# Substitutions in a minibinder against the acetolactate synthase small subunit

The target is the small subunit of acetolactate synthase from a Gemmatimonadota bacterium, or possibly one domain of it.

Target sequence: MKHTLIALVEDRPGAINRVLGLLRGRGLGVRSIALGESETPGVKRATVLVDTDNVDQTMKQLNRLIEVLEVTDVTNLEYVVRETALVKIHAPEPRFDEIRTVAEGFGAKIIGSSPQSVVVEMTDTPDRLVEMIERAKVLGACETMRSGSLAMALGAPTRREQPAAEDNGRPWWSQADGVS

The 66-residue starting minibinder: GREAQRRELFAAQDVLEEVLQGYSPEEGARLFAEYNGRLDDILQIDDPDEFQRQLDAHRAAVEGLR

Structure prediction before any mutation:
Amino acid sequence: MKHTLIALVEDRPGAINRVLGLLRGRGLGVRSIALGESETPGVKRATVLVDTDNVDQTMKQLNRLIEVLEVTDVTNLEYVVRETALVKIHAPEPRFDEIRTVAEGFGAKIIGSSPQSVVVEMTDTPDRLVEMIERAKVLGACETMRSGSLAMALGAPTRREQPAAEDNGRPWWSQADGVS
Amino acid sequence: GREAQRRELFAAQDVLEEVLQGYSPEEGARLFAEYNGRLDDILQIDDPDEFQRQLDAHRAAVEGLR
Repeated sequence: MKHTLIALVEDRPGAINRVLGLLRGRGLGVRSIALGESETPGVKRATVLVDTDNVDQTMKQLNRLIEVLEVTDVTNLEYVVRETALVKIHAPEPRFDEIRTVAEGFGAKIIGSSPQSVVVEMTDTPDRLVEMIERAKVLGACETMRSGSLAMALGAPTRREQPAAEDNGRPWWSQADGVS
Repeated sequence: GREAQRRELFAAQDVLEEVLQGYSPEEGARLFAEYNGRLDDILQIDDPDEFQRQLDAHRAAVEGLR
């Protein structure tokens, strides 16, 4: 089954390597990884798309690492997702107007060209990117670069209001259990 | 709490990295995998007294690597 995971990782030497090692070493169907700075200095955020029959085990293994602060499966939550693709379409100049029309129909931009090619940029959902790429292939040979997905849950769940998570609704690292 | 325990584990990891600088890259990597795995296991300990006992044992073992 396809799962969208969001991980927060303390940016310590070797931490990212250990995270990637777990994802690779389990024979998981990792579809994409997008990693970048989070809003908290020293903490990275990753969006990981996995195809697995046991996402709970995957999450448990990631959470065992001391550098992994939180792993959330957002698949069954309300969330937004965006990915950027660059698509180089190899086609002669008489076809450039047709490429422009297709790009405009998808809300994409032409960001560069040569006498033999046009580069189109699109930021949208993964499904829309695939649709645009398939349409572009009709126009010419394509080279593609996809960033991987960025995902973000729409809700701001508190430790008490996390309805889809079954681990008592709180990430362990985000809470001091001594609230009282 | 958990945040304080994690900070102690990060501090222990820093010491481990420092001690292992005295080893070849190959042997240092092997020892890091072994000893850092103990820190991961210590994170799983819920009892604060057992947590501290295992962390103290880890610290002593790392000092023995100097």

The target's site combines helix residues R18, N63 and R64, strand residues E10 and L69, and loop residues including R12, P13, L65 to V68, W172 and W173. The binder meets it with two helices.

All structures and binding outcomes here are computed predictions, not laboratory measurements. Each variant carries substitutions in the binder and is compared with the template, the best design so far, beginning with the starting one.

## R6L and D40S

Q: Is binding to the target preserved with R6L and D40S?

A: No, predicted binding is greatly reduced. In the template, binder R6 on helix 1 and D40 on helix 2 both hydrogen-bond to the backbone of target I66. Leucine's side chain cannot do this and serine may be too short, which could explain why the variant has no reliable pose.

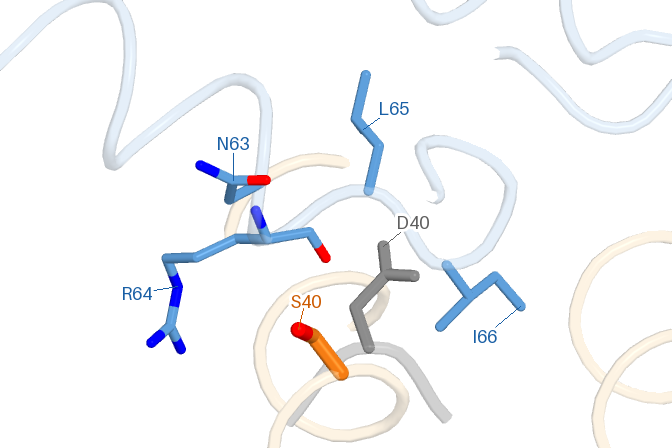
D40S near target R64, L65 and I66, with the old side chain gray, the new one orange and target residues blue. In every panel, a dashed line is a polar contact in that particular model; the text follows the consensus of the predictions, so the two can differ.

## L43E and Q44N

Q: Are L43E and Q44N a gain or a loss for binding?

A: Seemingly a large loss, as modelled. On helix 2, binder L43 rests against target I66 and binder Q44 against target R64. The variant's placement is uncertain, perhaps because a charge suits isoleucine poorly and asparagine has less reach.

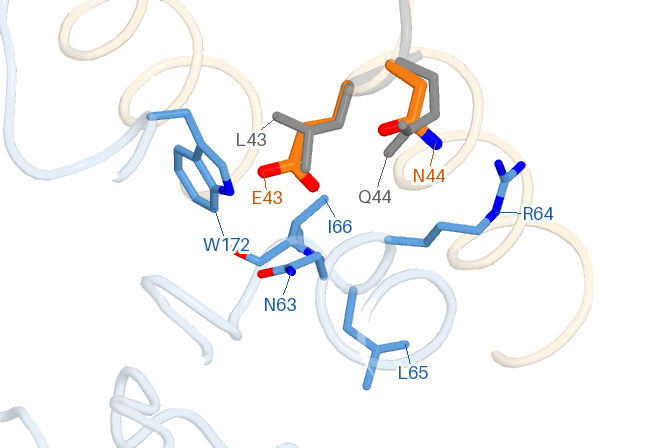
L43E and Q44N overlaid on the template's pose, near target R64 and I66.

## F10A and D40M

Q: Would one anticipate a drop in predicted binding with F10A and D40M?

A: Yes, much weaker binding is predicted. Binder F10, on helix 1, lies against target E10, R12, I66 and E67. Alanine removes that ring, while methionine removes the binder's hydrogen-bonding carboxylate at 40. Either might account for the lack of a dependable pose.

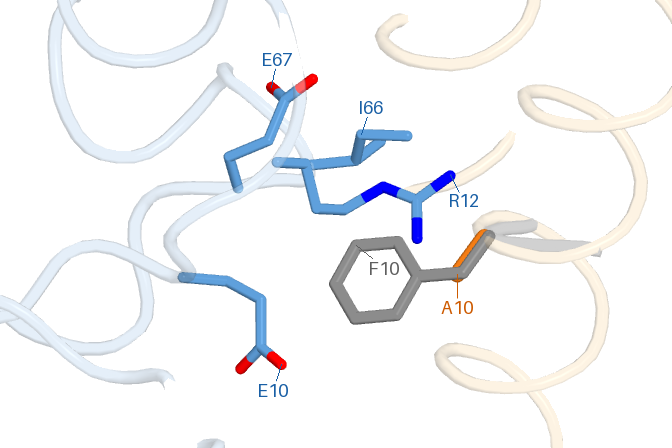
F10A overlaid on the template's pose, near target E10, R12, I66 and E67.

## F10W and D14E

Q: Is the variant with F10W and D14E predicted to bind more tightly than the template?

A: No, it is predicted to bind less tightly. Tryptophan enlarges the binder's ring at 10, and glutamate lengthens binder D14, which forms a salt bridge from helix 1 to target R12. The pose is too uncertain to show which change fits badly.

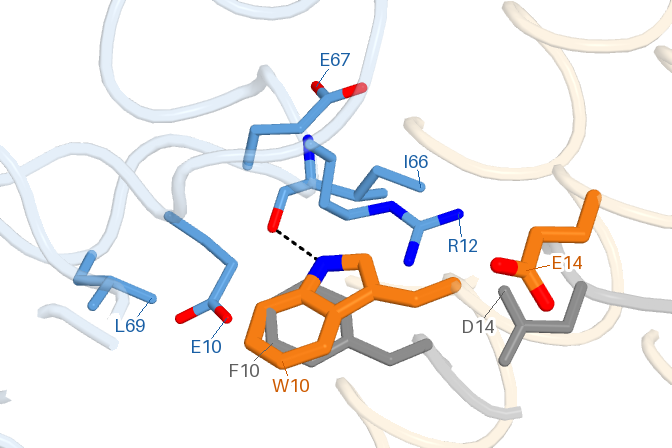
F10W and D14E near target E10, R12, I66 and L69.

## F10W and E17Y

Q: Before I order F10W with E17Y, does the pair hurt binding?

A: No, it is predicted to help. Binder W10 keeps most of phenylalanine's contacts, trades target E67 for L69, and hydrogen-bonds to the target I66 backbone, while binder R6 loses its bond there. Further along helix 1, E17 only grazes target P13, whereas Y17 packs against it and hydrogen-bonds to its backbone and to target R18.

Both rings offer surface plus a polar group, so either may contribute. The result also casts suspicion on D14E in the previous variant. This design becomes the template.

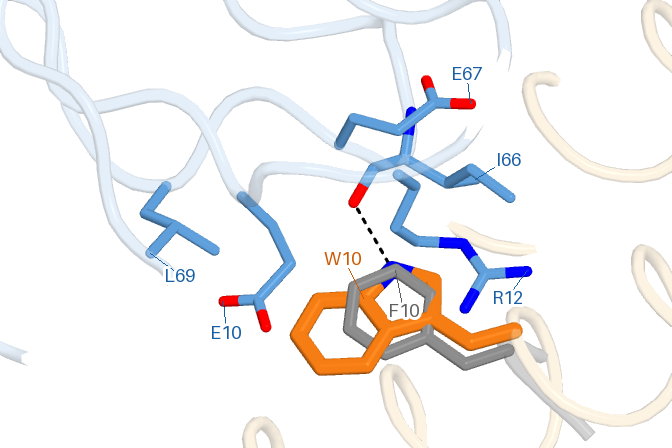
F10W near target E10, R12, I66 and L69.

## W10E and Q44D

Q: Is binding preserved with W10E and Q44D?

A: No, it drops sharply in the prediction, and no clear pose emerges. The binder's broad ring at 10 gives way to an acid that target E10 and E67 may repel. Aspartate at binder 44 could attract target R64, but is shorter than the glutamine packed there.

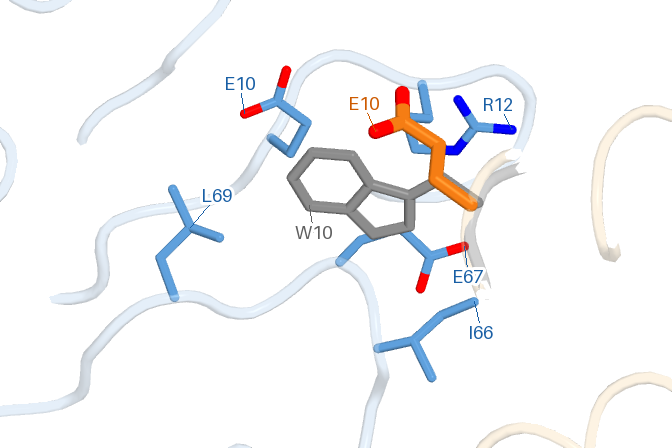
W10E overlaid on the template's pose, near target E10, R12, I66 and E67.

## N36Y and Q44S

Q: Do N36Y and Q44S amount to a gain or a loss?

A: Seemingly a heavy loss in predicted binding. Binder N36, on helix 2, only brushes target R18 and I66. Tyrosine might crowd that space, and serine at 44 may fall short of target R64, but without a trustworthy pose both ideas remain guesses.

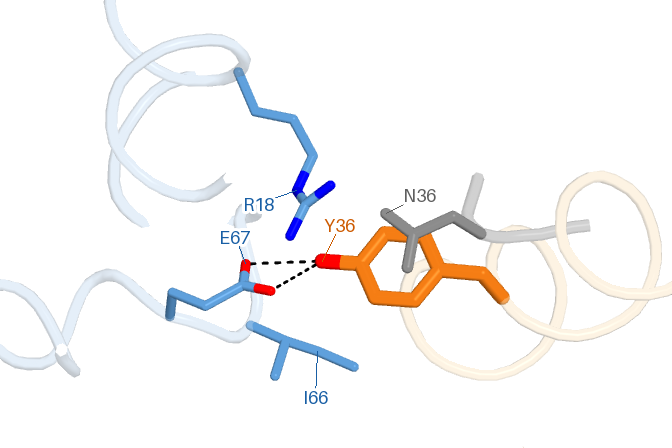
N36Y near target R18, I66 and E67.

## Y17K and L39Q

Q: Is the variant with Y17K and L39Q expected to bind less well than the template?

A: Yes, far weaker binding is predicted, with no settled pose. Lysine replaces the binder's ring on target P13 and brings positive charge near target R12 and R18. On helix 2, binder L39 turns polar, which probably suits its partner, target I66, less well.

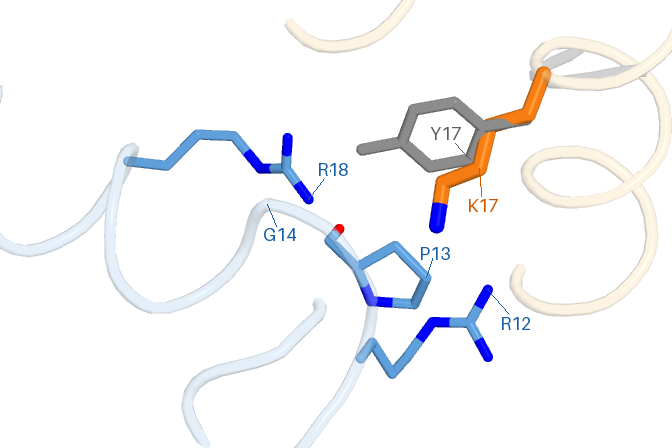
Y17K overlaid on the template's pose, near target R12, P13 and R18.

## R6V and Q13F

Q: Are R6V and Q13F predicted to make the binder hold more tightly?

A: No, much less tightly in the prediction. Binder Q13, on helix 1, hydrogen-bonds to target R12 and E67, which a phenyl ring cannot do. Valine may also miss target L69, which binder R6 touches in this template. The variant cannot be placed with confidence.

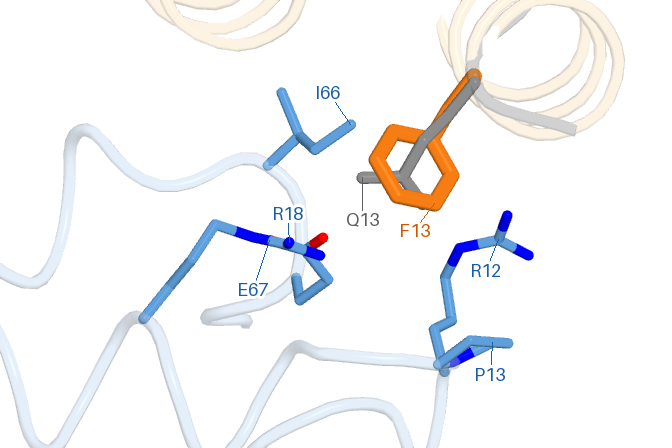
Q13F overlaid on the template's pose, near target R12, I66 and E67.

## R6E and F32H

Q: Before R6E and F32H go on the order sheet, do they hurt binding?

A: Yes, predicted binding suffers badly. The binder's charge reverses at 6, beside target L69, and its helix 2 ring at 32, against target R18, becomes smaller and more polar. The resulting pose is unreliable, so the cause stays open.

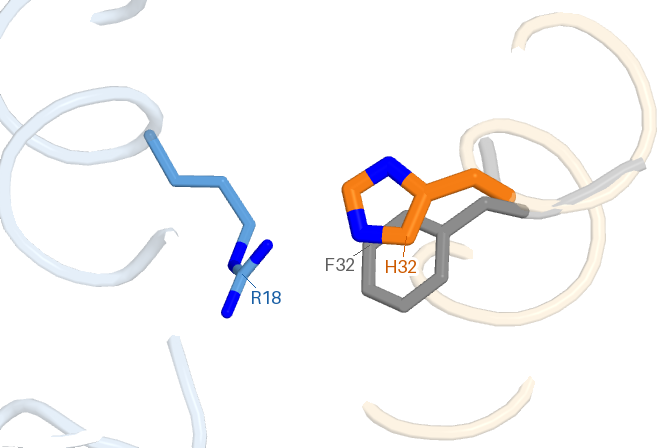
F32H overlaid on the template's pose, near target R18.

## E3W and F32Q

Q: Is binding preserved with E3W and F32Q?

A: Preserved and improved, according to the prediction. Binder E3, early in helix 1, has no lasting target contact, but W3 lies against target W173 and A176. Binder Q32 gives up phenylalanine's contact with target R18.

The pose shifts too. Binder R6 leaves target L69, packs against I66 and hydrogen-bonds to the I66 and V68 backbones, while binder Y17 loses its bond to the target P13 backbone. The new aromatic contact or the shift may explain the gain, though neither substitution is tested alone. Both carry forward in the new template.

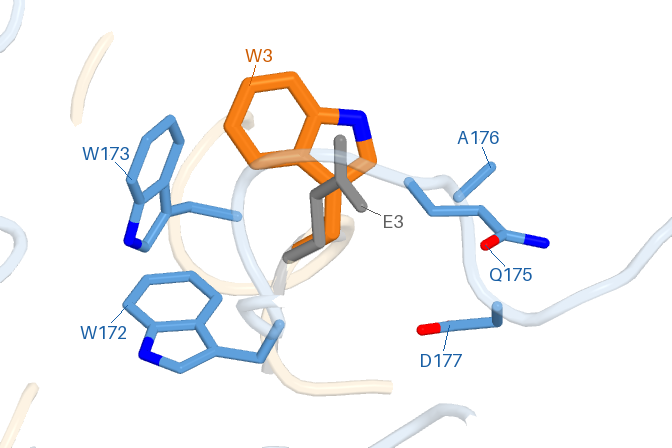
E3W near target W172, W173 and A176, with the old binder overlaid on the new pose.

## Q13E and Q44D

Q: Would you call Q13E with Q44D a gain or a loss?

A: Seemingly a large loss in computed binding, with no convincing pose. Glutamate at binder 13 keeps glutamine's shape but loses its hydrogen-bond donor and faces the like charge of target E67. The binder's shortened reach from 44 to target R64 may also matter.

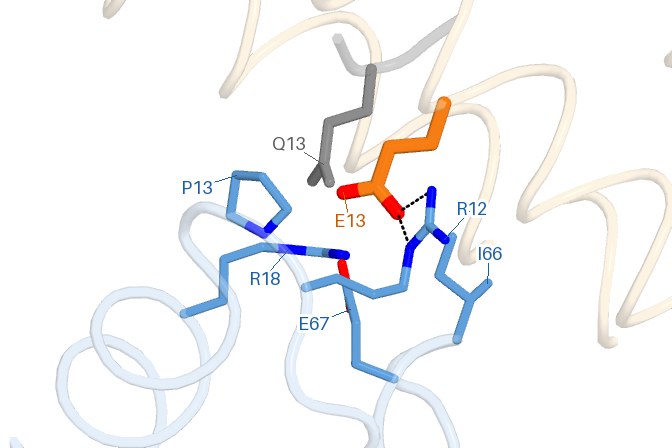
Q13E near target R12, I66 and E67.

## Y17K and D40E

Q: Would one anticipate poorer modelled binding with Y17K and D40E?

A: Yes, much poorer binding is predicted. Binder K17 hardly meets target P13, where tyrosine packs. In this template, binder D40 forms a salt bridge with target R18 and bonds to the I66 backbone; E40 loses both and pairs with target R64 instead.

Binder R6, N36 and Q44 also lose their packing against target I66, R18 and R64, respectively. This suggests that side-chain length matters at 40 even with charge retained, although Y17K may share the cost.

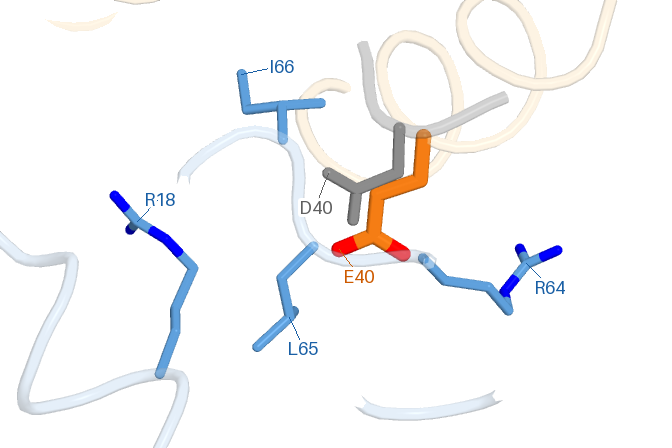
D40E near target R18, R64, L65 and I66.

## D14Q and D40N

Q: Is the variant with D14Q and D40N expected to bind more tightly?

A: No, far less tightly, as modelled. Neutral amides cannot keep the salt bridges from binder D14 to target R12 and from binder D40 to target R18. Their loss plausibly explains why no firm pose is found.

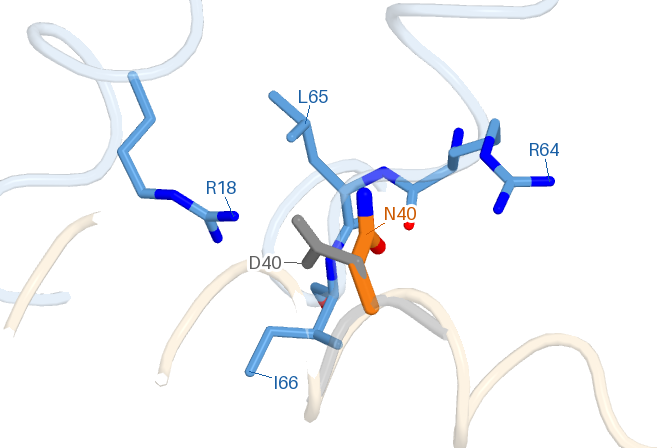
D40N overlaid on the template's pose, near target R18, R64 and I66.

## L9I and Q13N

Q: Before I order L9I with Q13N, does binding suffer?

A: Yes, severely in the prediction, and the placement is doubtful. Both binder residues touch target I66 from helix 1. Isoleucine branches closer to the backbone than leucine, and asparagine may be too short to link target R12 and E67, so even similar side chains may misfit.

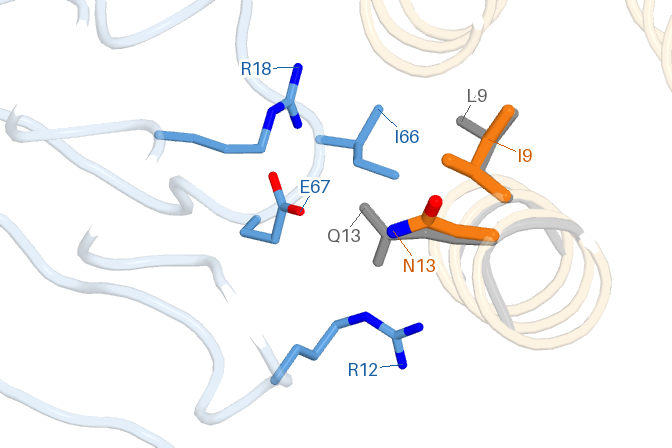
L9I and Q13N overlaid on the template's pose, near target R12, I66 and E67.

## W10Y and Q44S

Q: Is binding preserved with W10Y and Q44S?

A: No, predicted binding is much reduced. Tyrosine lacks the ring NH that presumably bonds binder W10 to the target I66 backbone, and serine offers target R64 little surface. With the pose unresolved, and Q44S present in an earlier loss, tyrosine cannot be singled out.

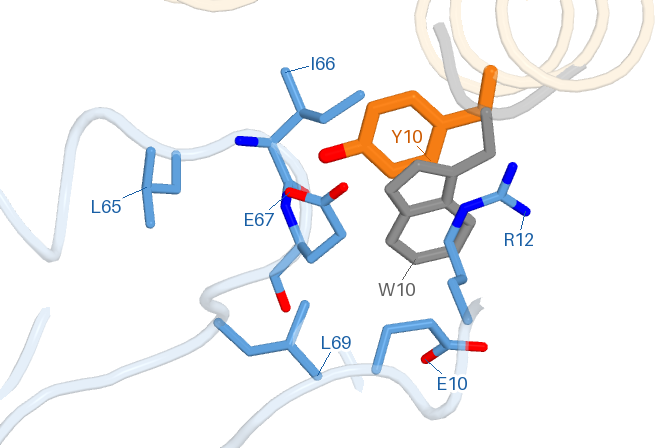
W10Y overlaid on the template's pose, near target E10, R12, I66 and L69.

## Q5R and L43M

Q: Are Q5R and L43M a gain or a loss?

A: Seemingly a gain in predicted binding. Binder M43 keeps leucine's contact with target I66 and also reaches target R64, as a longer, flexible hydrophobic chain might. Binder position 5, on helix 1, makes no persistent target contact before or after, so contacts cannot explain any part it plays. Both substitutions enter the template.

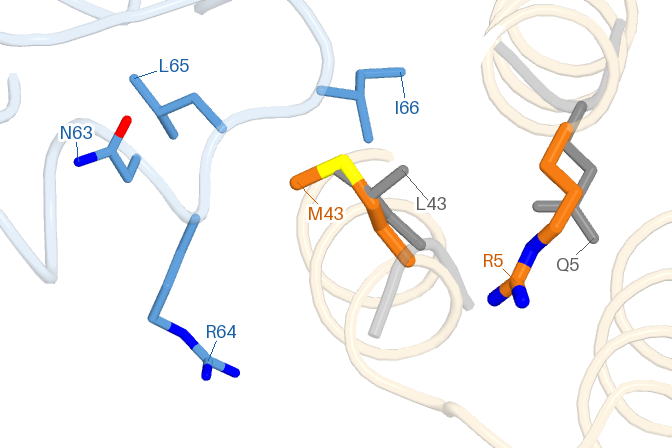
Q5R and L43M, with target R64, L65 and I66.

## R2I and Y17N

Q: Would one anticipate a decline in computed binding with R2I and Y17N?

A: Yes, weaker binding is predicted. At the start of helix 1, binder R2 lies against target W172, whereas I2 merely skims target S180. Binder N17 scarcely reaches target P13. Binder W3 and R6 also leave target W173 and I66, respectively, for L69. The smaller side chains may provide too little surface to hold the template's arrangement.

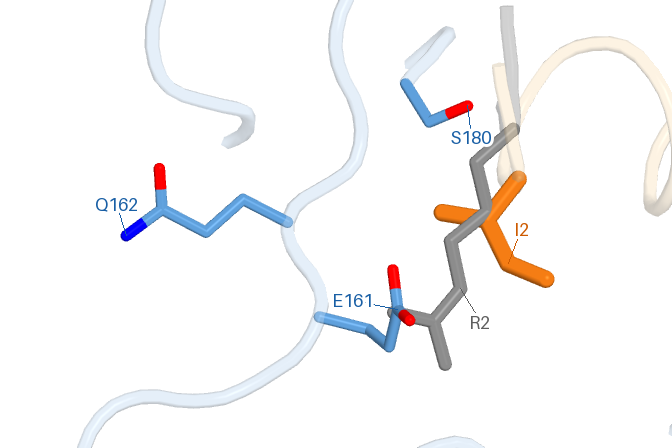
R2I near target E161, Q162 and S180, with the old binder overlaid on the new pose.

## The resulting design

The best design carries E3W, Q5R, F10W, E17Y, F32Q and L43M. It has a confidently modelled interface and is predicted to bind far better than the starting design.

Its sequence: GRWARRRELWAAQDVLYEVLQGYSPEEGARLQAEYNGRLDDIMQIDDPDEFQRQLDAHRAAVEGLR

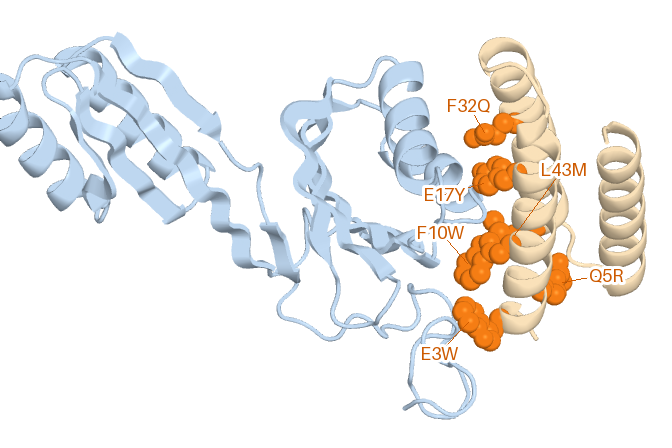
The whole final complex, with the target pale blue, the binder pale orange and side chains that differ from the start as orange spheres.

## What this target wants from a binder

The predictions favor surrounding target I66 with hydrophobic binder residues L9, W10, L39 and M43, while binder R6, W10 and D40 hydrogen-bond to its backbone. At the edges, they favor binder R2 and W3 against the target's W172 and W173 patch, and a ring such as Y17 on target P13.

Target R12, R18 and R64 pair with binder aspartates at 14, 40 and 41, respectively. Glutamine appears to suit binder 13, where it links target R12 and E67, and binder 44, where it packs against target R64.

The predictions disfavor replacing binder R6, Q13 or Q44, neutralizing or lengthening D14 or D40, shrinking the rings at 10 and 17, and putting polar side chains at 39 or 43. Because the substitutions come in pairs, each of these preferences is an inference.